A tyrosine following a proline in a loop marked this site on a predicted nuclease of the RNase H fold (HicB family, from Gammaproteobacteria). Nearby lay histidine-bearing strands and a helix carrying leucines and acidic residues. All structures and outcomes here were predicted by a model, and none was tested experimentally.

Target sequence: MNVRYSVLIRWSDGDQCYVASLSEFGPYAHTHGQTYEEALTNAKEALALLIEDTRPLPEPQTYRAGEPASRFTA

Starting antibody Fv: VH: QVQLEQSGAEVKKPGSSVKVSCKASGPFKNNNYVSWVRQAPGQGLEWMGRIIPVFGYPNYAQKFQGRVTFTADKSTATSYMELRSLKSEDTAVYYCARINMTLSSLESTVWGLGTTVTVSS VL: DIVMTQSPLSLPVIPGEPASISCRSSQSVLDFNGNNFLDWYLQKPGQSPQLLIYLASNRASGVPDRFSGSGSGTDFTLTISRVEAEDVGVYYCLQQLYGHSYTFGGGTKLEIK

This is the structural model for those sequences.
Amino acid sequence: MNVRYSVLIRWSDGDQCYVASLSEFGPYAHTHGQTYEEALTNAKEALALLIEDTRPLPEPQTYRAGEPASRFTA
Amino acid sequence: QVQLEQSGAEVKKPGSSVKVSCKASGPFKNNNYVSWVRQAPGQGLEWMGRIIPVFGYPNYAQKFQGRVTFTADKSTATSYMELRSLKSEDTAVYYCARINMTLSSLESTVWGLGTTVTVSS
Amino acid sequence: DIVMTQSPLSLPVIPGEPASISCRSSQSVLDFNGNNFLDWYLQKPGQSPQLLIYLASNRASGVPDRFSGSGSGTDFTLTISRVEAEDVGVYYCLQQLYGHSYTFGGGTKLEIK
């Protein structure tokens, strides 16, 4: 399935790992990894599972040119 | 509406372990997680951690790190909380809660009725 | 851990009058996406907790509109516009900022005078 959902990966000092956020699926939808690559792999697996069970599917929040940088980090 | 059935009350000795179950009346959904919260007699609520079936591993409160294990069995719609090396201070009512990660779903947050664990010598 | 401080600890009210409960966090609970990870729960006598407000200001399903939440960052308020007898119980704020242990406030007991 070719879906256009976002993954945002950031370091968490509290968990001592990289946290991958799947914000279209809600503010609680996170996974993690000890590397960027692990966090991304886990995020793609979680995304596939969320797509399976989430109805209706949320609208993808795709990149829009000219948007302020702070909105992309939020 | 989904209901959560928790296992019965337990009396335990210091140093032992307890495993509390939390069974949902309907199937697990990948967009749900289970939180565990306890309440000592006459005290406030204390968060112990959560397990997110989609992500495959739990997040524990630092106070309980190393002493608690959360697991989930999707085929039986049951979550488990095991607390080891019990102390008298662990005497409490233990709650499970099923929470929808998306919050845009029609499903509401559901709490179990609690499981009383008494730790005494 | 993020410490959550509630005030008052006890709140006697006359039915029909408003009530206000404060919750302050030791660190901001505002995440990078602009969400305030602050929830409000009510535990009625002899019952399990129930969610009232999530993400600081959103009412959970089935919660009467006399309940409202406000605030951002470190200072939050739960307001009950007209207290009813069924509102008695202990109110808890909860911070759920990912990457931290989640923590409850100490509770505010609402009682009828």
């Amino acid at each position: 399935m070719n879906v256009r959902y976002s993954v945002l990966i950031r370091w968490s000092d509290g968990d001592q790992c990289y946290v991958a956020s799947l914000s279209e699926f809600g503010p609680y939808a996170h996974t993690h990894g000890q590397t960027y690559e692990e966090a991304l792999t886990n995020a793609k697996e979680a995304l596939a599972l969320l797509i399976e069970d989430t109805r209706p599917l949320p609208e993808p929040q795709t990149y829009r040119a000219g948007e302020p940088a702070s909105r992309f980090t939020a | 509406q989904v209901q959560l059935e928790q296992s019965g009350a337990e009396v335990k000795k210091p140093g032992s372990s307890v495993k509390v179950s939390c069974k949902a009346s309907g199937p697990f959904k990948n967009n749900n997680y289970v939180s565990w919260v306890r309440q000592a007699p006459g005290q406030g609520l204390e968060w112990m951690g959560r397990i997110i079936p989609v992500f495959g591993y739990p997040n524990y409160a630092q106070k309980f790190q190393g002493r608690v294990t959360f697991t989930a069995d999707k085929s039986t719609a049951t979550s488990y909380m095991e607390l080891r090396s019990l102390k008298s201070e662990d005497t409490a009512v233990y709650y499970c809660a099923r929470i929808n990660m998306t919050l845009s779903s029609l499903e509401s947050t559901v709490w179990g009725l609690g499981t009383t664990v008494t730790v005494s010598s | 851990d993020i410490v959550m401080t509630q005030s008052p600890l006890s709140l006697p009210v006359i039915p029909g009058e408003p009530a206000s409960i404060s919750c302050r966090s030791s660190q901001s609970v505002l995440d990078f996406n602009g969400n305030n990870f602050l929830d409000w729960y009510l535990q009625k006598p002899g019952q399990s907790p129930q969610l009232l407000i999530y993400l600081a200001s959103n009412r959970a399903s089935g919660v009467p509109d006399r309940f409202s939440g406000s605030g951002s960052g470190t200072d939050f308020t739960l307001t009950i516009s007209r207290v009813e007898a069924e509102d008695v119980g202990v109110y808890y704020c909860l911070q759920q900022l990912y990457g931290h242990s989640y923590t409850f406030g100490g509770g505010t007991k609402l009682e009828i005078k």

Numbering is sequential along each chain. Antibody residues are marked VH or VL, and all others belong to the target. Initially, Tyr28 was surrounded by VH Tyr33, VH Met101, VH Leu103 and VL Phe37, while CDR-H1 and CDR-H2 met the helix around Leu49. Each round was built on and compared with the working design, the best so far.

Round 1, VH Y33N + VH T102A + VL D39G, ranked lower. VH Tyr33 had packed against Tyr28, VH Thr102 against Phe25, and VL Asp39 had grazed Tyr28. Shrinking them may have stripped cover from these rings, but the variant had no reliable pose to confirm it.

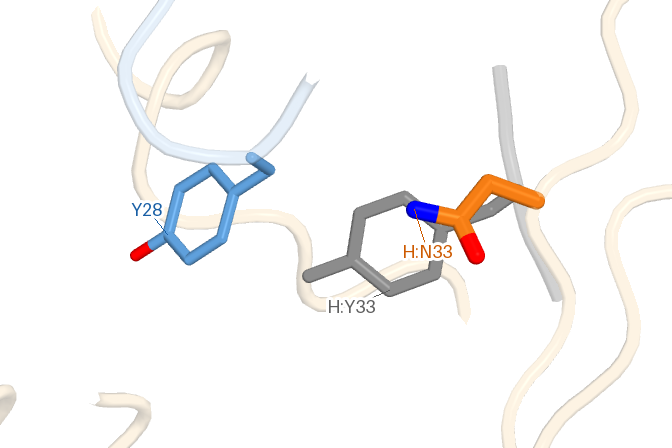
VH Y33N overlaid on the earlier pose near Tyr28, with the old side chain gray, the new one orange and the target blue. Each close-up shows one of several predicted models, with close polar atoms joined by dashes; the text counts only contacts that most of the models share.

In round 2, VH V54I + VH T102N + VL G99Y left computed binding about level. The original residues had met Leu49, Phe25 and, faintly, the region from Ser12 to Asp15, respectively. An uncertain pose left the new contacts unknown.

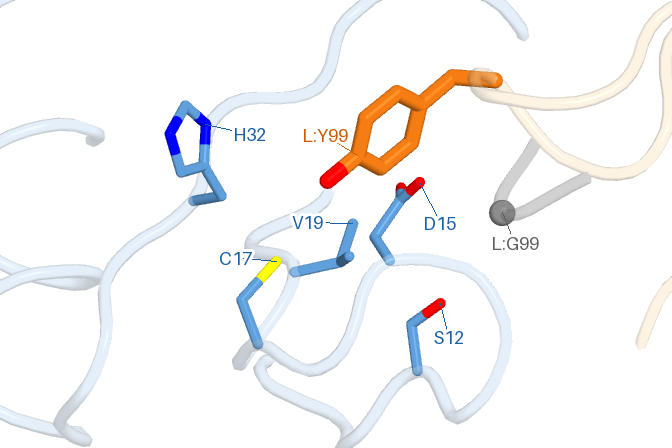
VL G99Y overlaid on the earlier pose near Ser12, Asp15, Val19 and His32.

Round 3 brought VH M101L + VL N33F + VL Q96N, and predicted affinity hardly moved. VH Leu101 still packed on Tyr28, and VL Asn96 formed a hydrogen bond to it. VL Phe33 traded a hydrogen bond with Ser23 for packing against Leu8 and Ser23, so gains and losses may have cancelled.

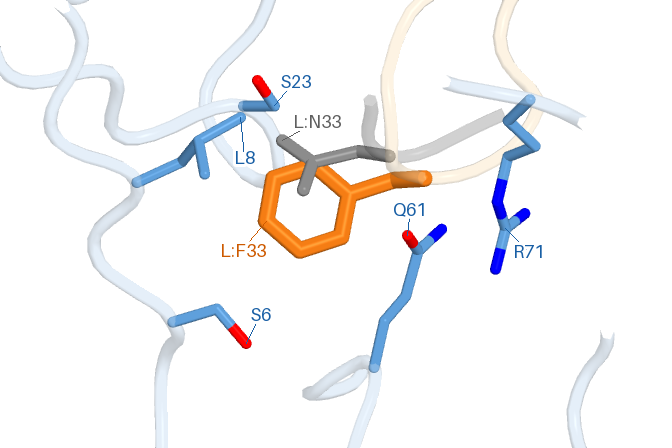
VL N33F near Leu8 and Ser23, with the old binder overlaid on the new pose.

VH Y57Q + VL N33Y ranked about the same in round 4. It replaced a CDR-H2 ring that brushed His32 and the CDR-L1 amide bonded to Ser23. The pose was too uncertain to interpret.

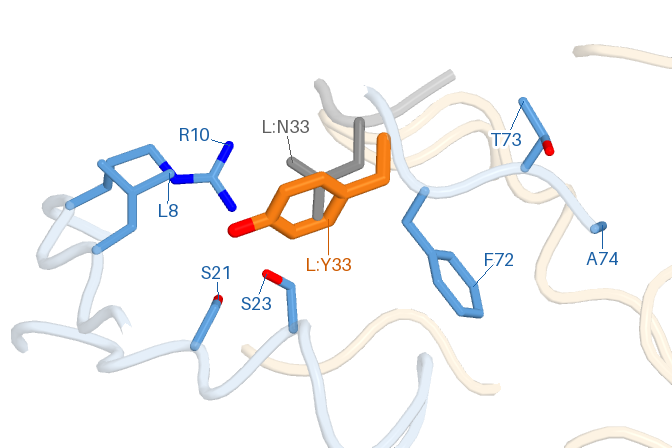
VL N33Y among Leu8, Arg10, Ser21 and Ser23.

Round 5, VH V54D + VH N59S + VL D39F, was predicted to destabilize the complex. VH Asn59 and VL Asp39 had made only glancing contacts, but VH Val54 had rested on Leu49. A charge against that leucine was a plausible cost, though no dependable pose emerged.

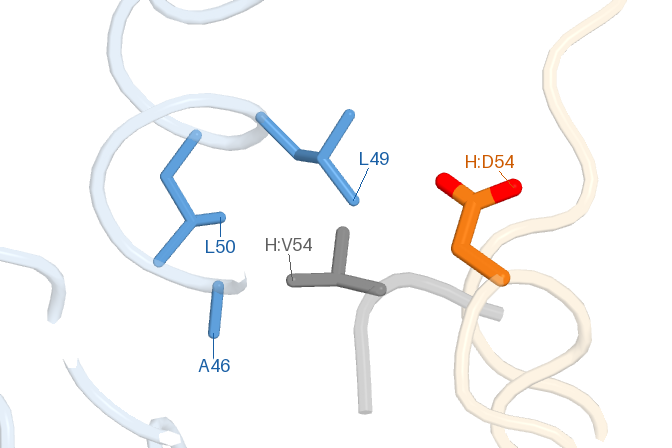
VH V54D overlaid on the earlier pose near Ala46, Leu49 and Leu50.

With VH N31F + VL N35R in round 6, computed binding went down. VH Asn31 had lightly touched Leu50 and Asp53, and VL Asn35 had skimmed Pro27. The larger replacements could not be placed with confidence, leaving the cause open.

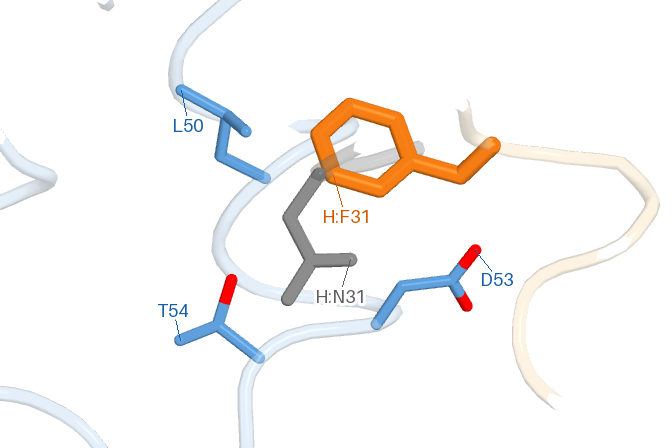
VH N31F overlaid on the earlier pose near Leu50, Asp53 and Thr54.

Round 7, VH N31T + VL N33E + VL N35Y, ranked higher and became the working design. VH Thr31 turned a faint contact into packing on Leu49 and Leu50 and hydrogen bonds with Asp53; its methyl and hydroxyl seemed to suit this mixed surface. VL Glu33 kept the Ser23 bond, and VL Tyr35 packed on Pro27, as aromatic rings often do with proline. Their separate shares were unknown.

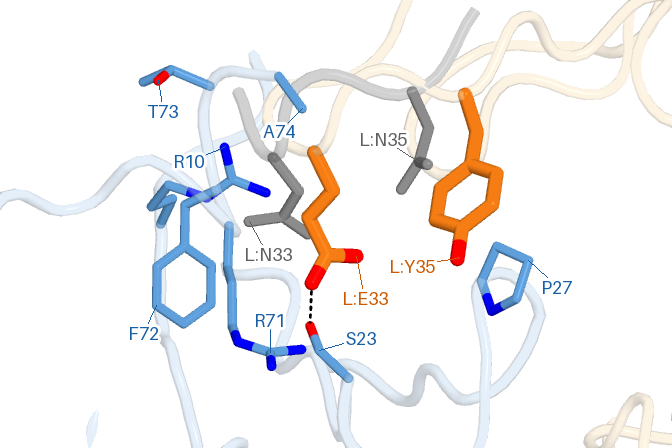
VL N33E + VL N35Y near Arg10, Ser23 and Pro27.

In round 8, VH I99Q + VL F37Y + VL G99I greatly increased predicted affinity and was carried forward. In CDR-L3, VL Gly99 had offered only backbone hydrogen bonds, to Ser12 and Asp15. Isoleucine kept a bond to Asp15 and packed against Asp15, His30 and His32, while VL Tyr98 shifted from Val19 and His30 toward Gly14 and Asp15. VL Tyr37 added a hydrogen bond to the Pro27 backbone, and VH Gln99 remained marginal. Together the changes apparently outweighed a lost salt bridge between VH Arg50 and Asp15.

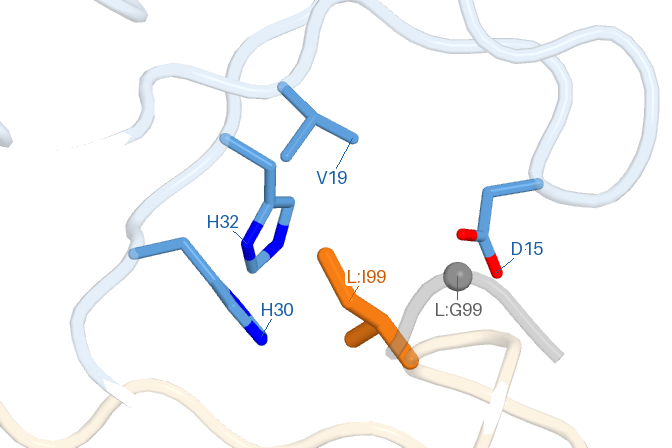
VL G99I near Asp15, Val19, His30 and His32, with the old binder overlaid on the new pose.

Computed binding fell in round 9 with VH Y33D + VH Y57R + VL Y37A. VH Arg57 preserved a hydrogen bond to Asn42, but the other replacements lost steady contact. VH Tyr33 had bonded to the backbone of Tyr28 and His30, and VL Tyr37 had covered Pro27 and Tyr28. Short side chains probably could not reach this loop.

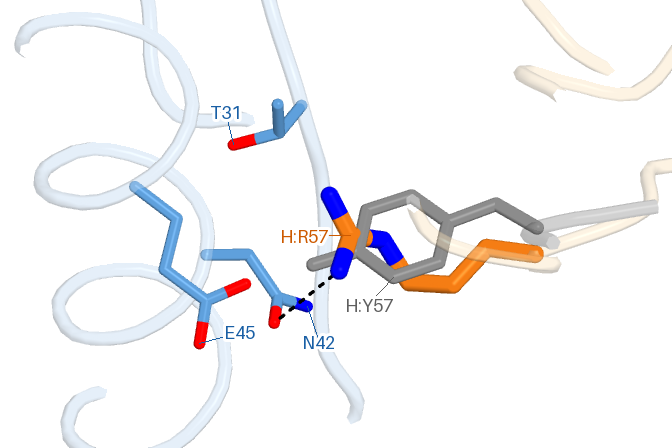
VH Y57R near the target's Thr31, Asn42 and Glu45.

Round 10, VH N30K + VH T102S, was predicted to stabilize the complex and was kept. VH Lys30 retained its backbone hydrogen bond to Asp53. VH Ser102 gave up packing on Phe25, while its neighbour VH Leu103 gained a backbone-to-backbone bond with that residue. Removing a methyl may have let CDR-H3 settle closer.

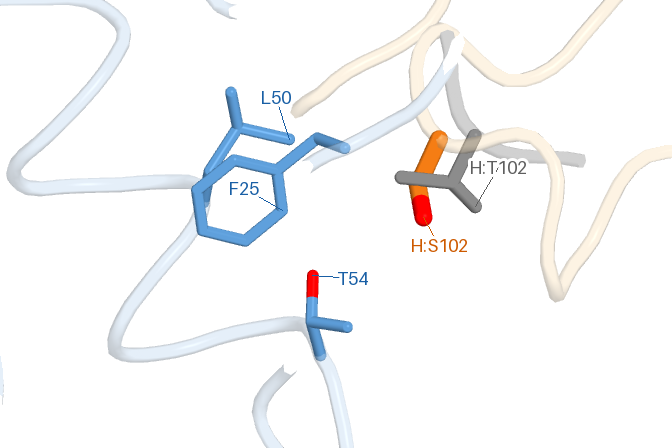
VH T102S near Phe25, Leu50 and Thr54.

VH K29L + VH Y57W + VH S104P ranked lower in round 11. VH Leu29 kept the packing on Asp53 without the lysine's hydrogen bond, and VH Trp57, like the tyrosine, only grazed Asn42. VH Pro104 reached Tyr28, but VH Leu103 lost its contact there and VH Tyr33 lost its bond to His30. The rigid proline may have distorted CDR-H3.

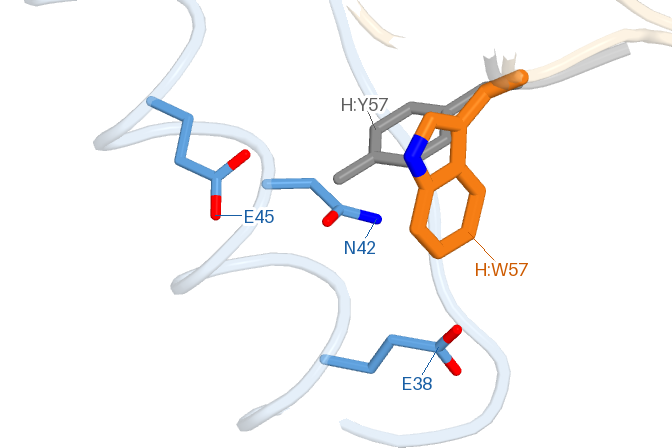
VH Y57W near Glu38, Asn42 and Glu45.

In round 12, VL Y35I + VL Y37F + VL H100N left predicted affinity essentially unchanged, and the working design stood. VL Ile35 and VL Phe37 maintained the packing on the Pro27 loop, and VL Asn100 stayed against Asp15. Side-chain hydrogen bonds to Pro27 and Asp15 disappeared, suggesting that they mattered less than the packing.

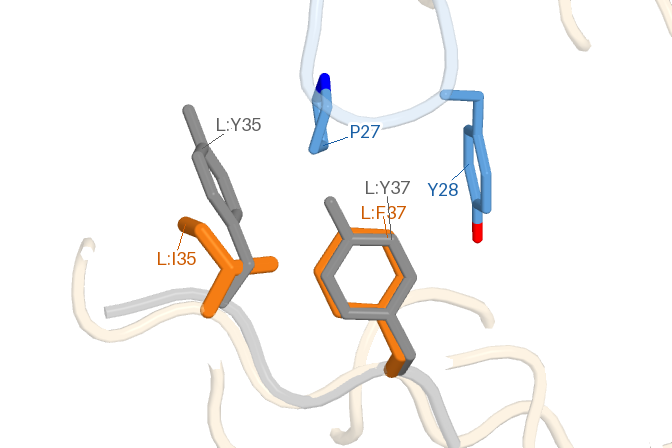
VL Y37F + VL Y35I against Pro27 and Tyr28.

Round 13, VH F28T + VH K29L + VH Y57W, raised computed binding and was adopted. VH Leu29 again packed on Asp53, but this time the broad ring of VH Trp57 lay against the target's Thr31 and Asn42, and VH Lys30 formed a salt bridge with Glu52. Neither side chain at VH position 28 made steady contact. The contrast with round 11 pointed to harm from VH Pro104, indirect help from VH Thr28, or both.

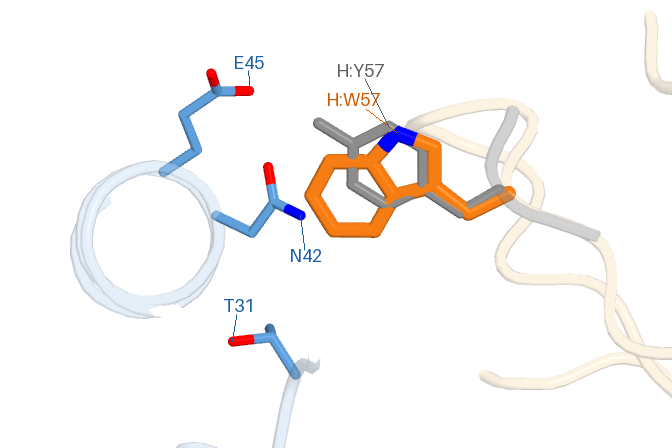
VH Y57W against the target's Thr31, Asn42 and Glu45.

Predicted affinity decreased in round 14 with VH F55L + VL E33D + VL L55K. VH Leu55 kept Glu45 and Leu49 but lost Ala46, and VL Asp33 no longer reached Ser23, so both may have been too short. VL Lys55 added a hydrogen bond to Tyr28, but VL Tyr37 and VL Gln96 stopped packing on that ring.

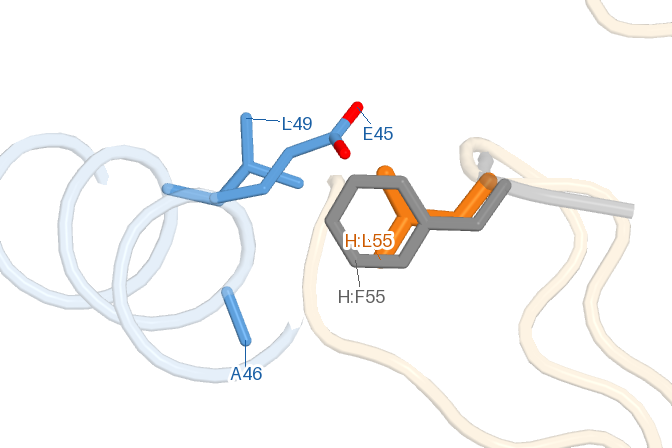
VH F55L near Glu45, Ala46 and Leu49.

Round 15, VH N59S + VH S102T + VL L55K, ranked lower. VH Ser59 lost the asparagine's hydrogen bond to His32, and VL Lys55 held Pro27 but not Tyr28. VH Thr102 gained a hydrogen bond to Thr54, which evidently did not compensate.

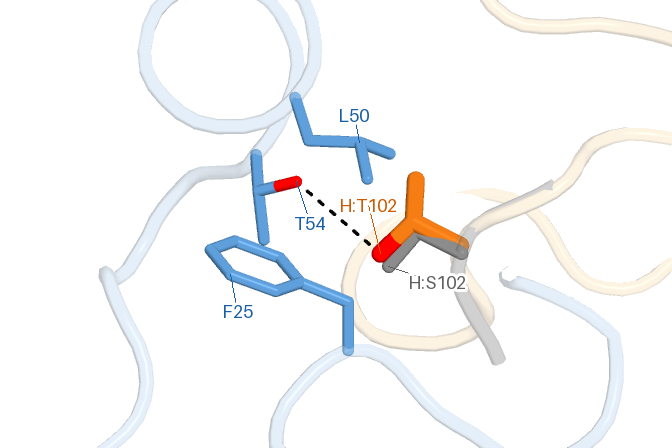
VH S102T near Phe25, Leu50 and Thr54.

The best design was that of round 13, which ranked far higher than the start and had a confidently predicted interface. It carried VH F28T + K29L + N30K + N31T + Y57W + I99Q + T102S and VL N33E + N35Y + F37Y + G99I.

Final sequence: VH: QVQLEQSGAEVKKPGSSVKVSCKASGPTLKTNYVSWVRQAPGQGLEWMGRIIPVFGWPNYAQKFQGRVTFTADKSTATSYMELRSLKSEDTAVYYCARQNMSLSSLESTVWGLGTTVTVSS VL: DIVMTQSPLSLPVIPGEPASISCRSSQSVLDFEGYNYLDWYLQKPGQSPQLLIYLASNRASGVPDRFSGSGSGTDFTLTISRVEAEDVGVYYCLQQLYIHSYTFGGGTKLEIK

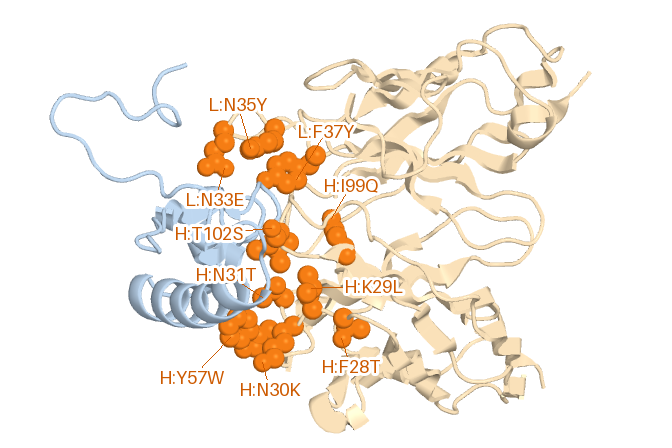
The final complex, with the target pale blue, the binder pale orange and side chains changed from the start as orange spheres.

The predictions favored enclosing Pro27 and Tyr28 with aromatic rings at VH 33 and VL 37 and nonpolar bulk at VL 35 and VL 55. Along the helix, they favored threonine at VH 31, hydrophobic residues at VH 54 and VH 55 over Leu49, tryptophan at VH 57, and lysine at VH 30 near Glu52. Elsewhere, the preferred design placed isoleucine at VL 99 against Val19, His30 and His32, bonded CDR-L3 to Asp15, kept VH 102 small, and reached Ser23 and His32 with VL Glu33 and VH Asn59.

Designs fared worse when they shortened the rings around Tyr28, put charge at VH 54 or VL 55, or introduced proline at VH 104, and extra hydrogen bonds did not rescue lost packing. Because mutations always came in groups, each of these preferences remained an inference.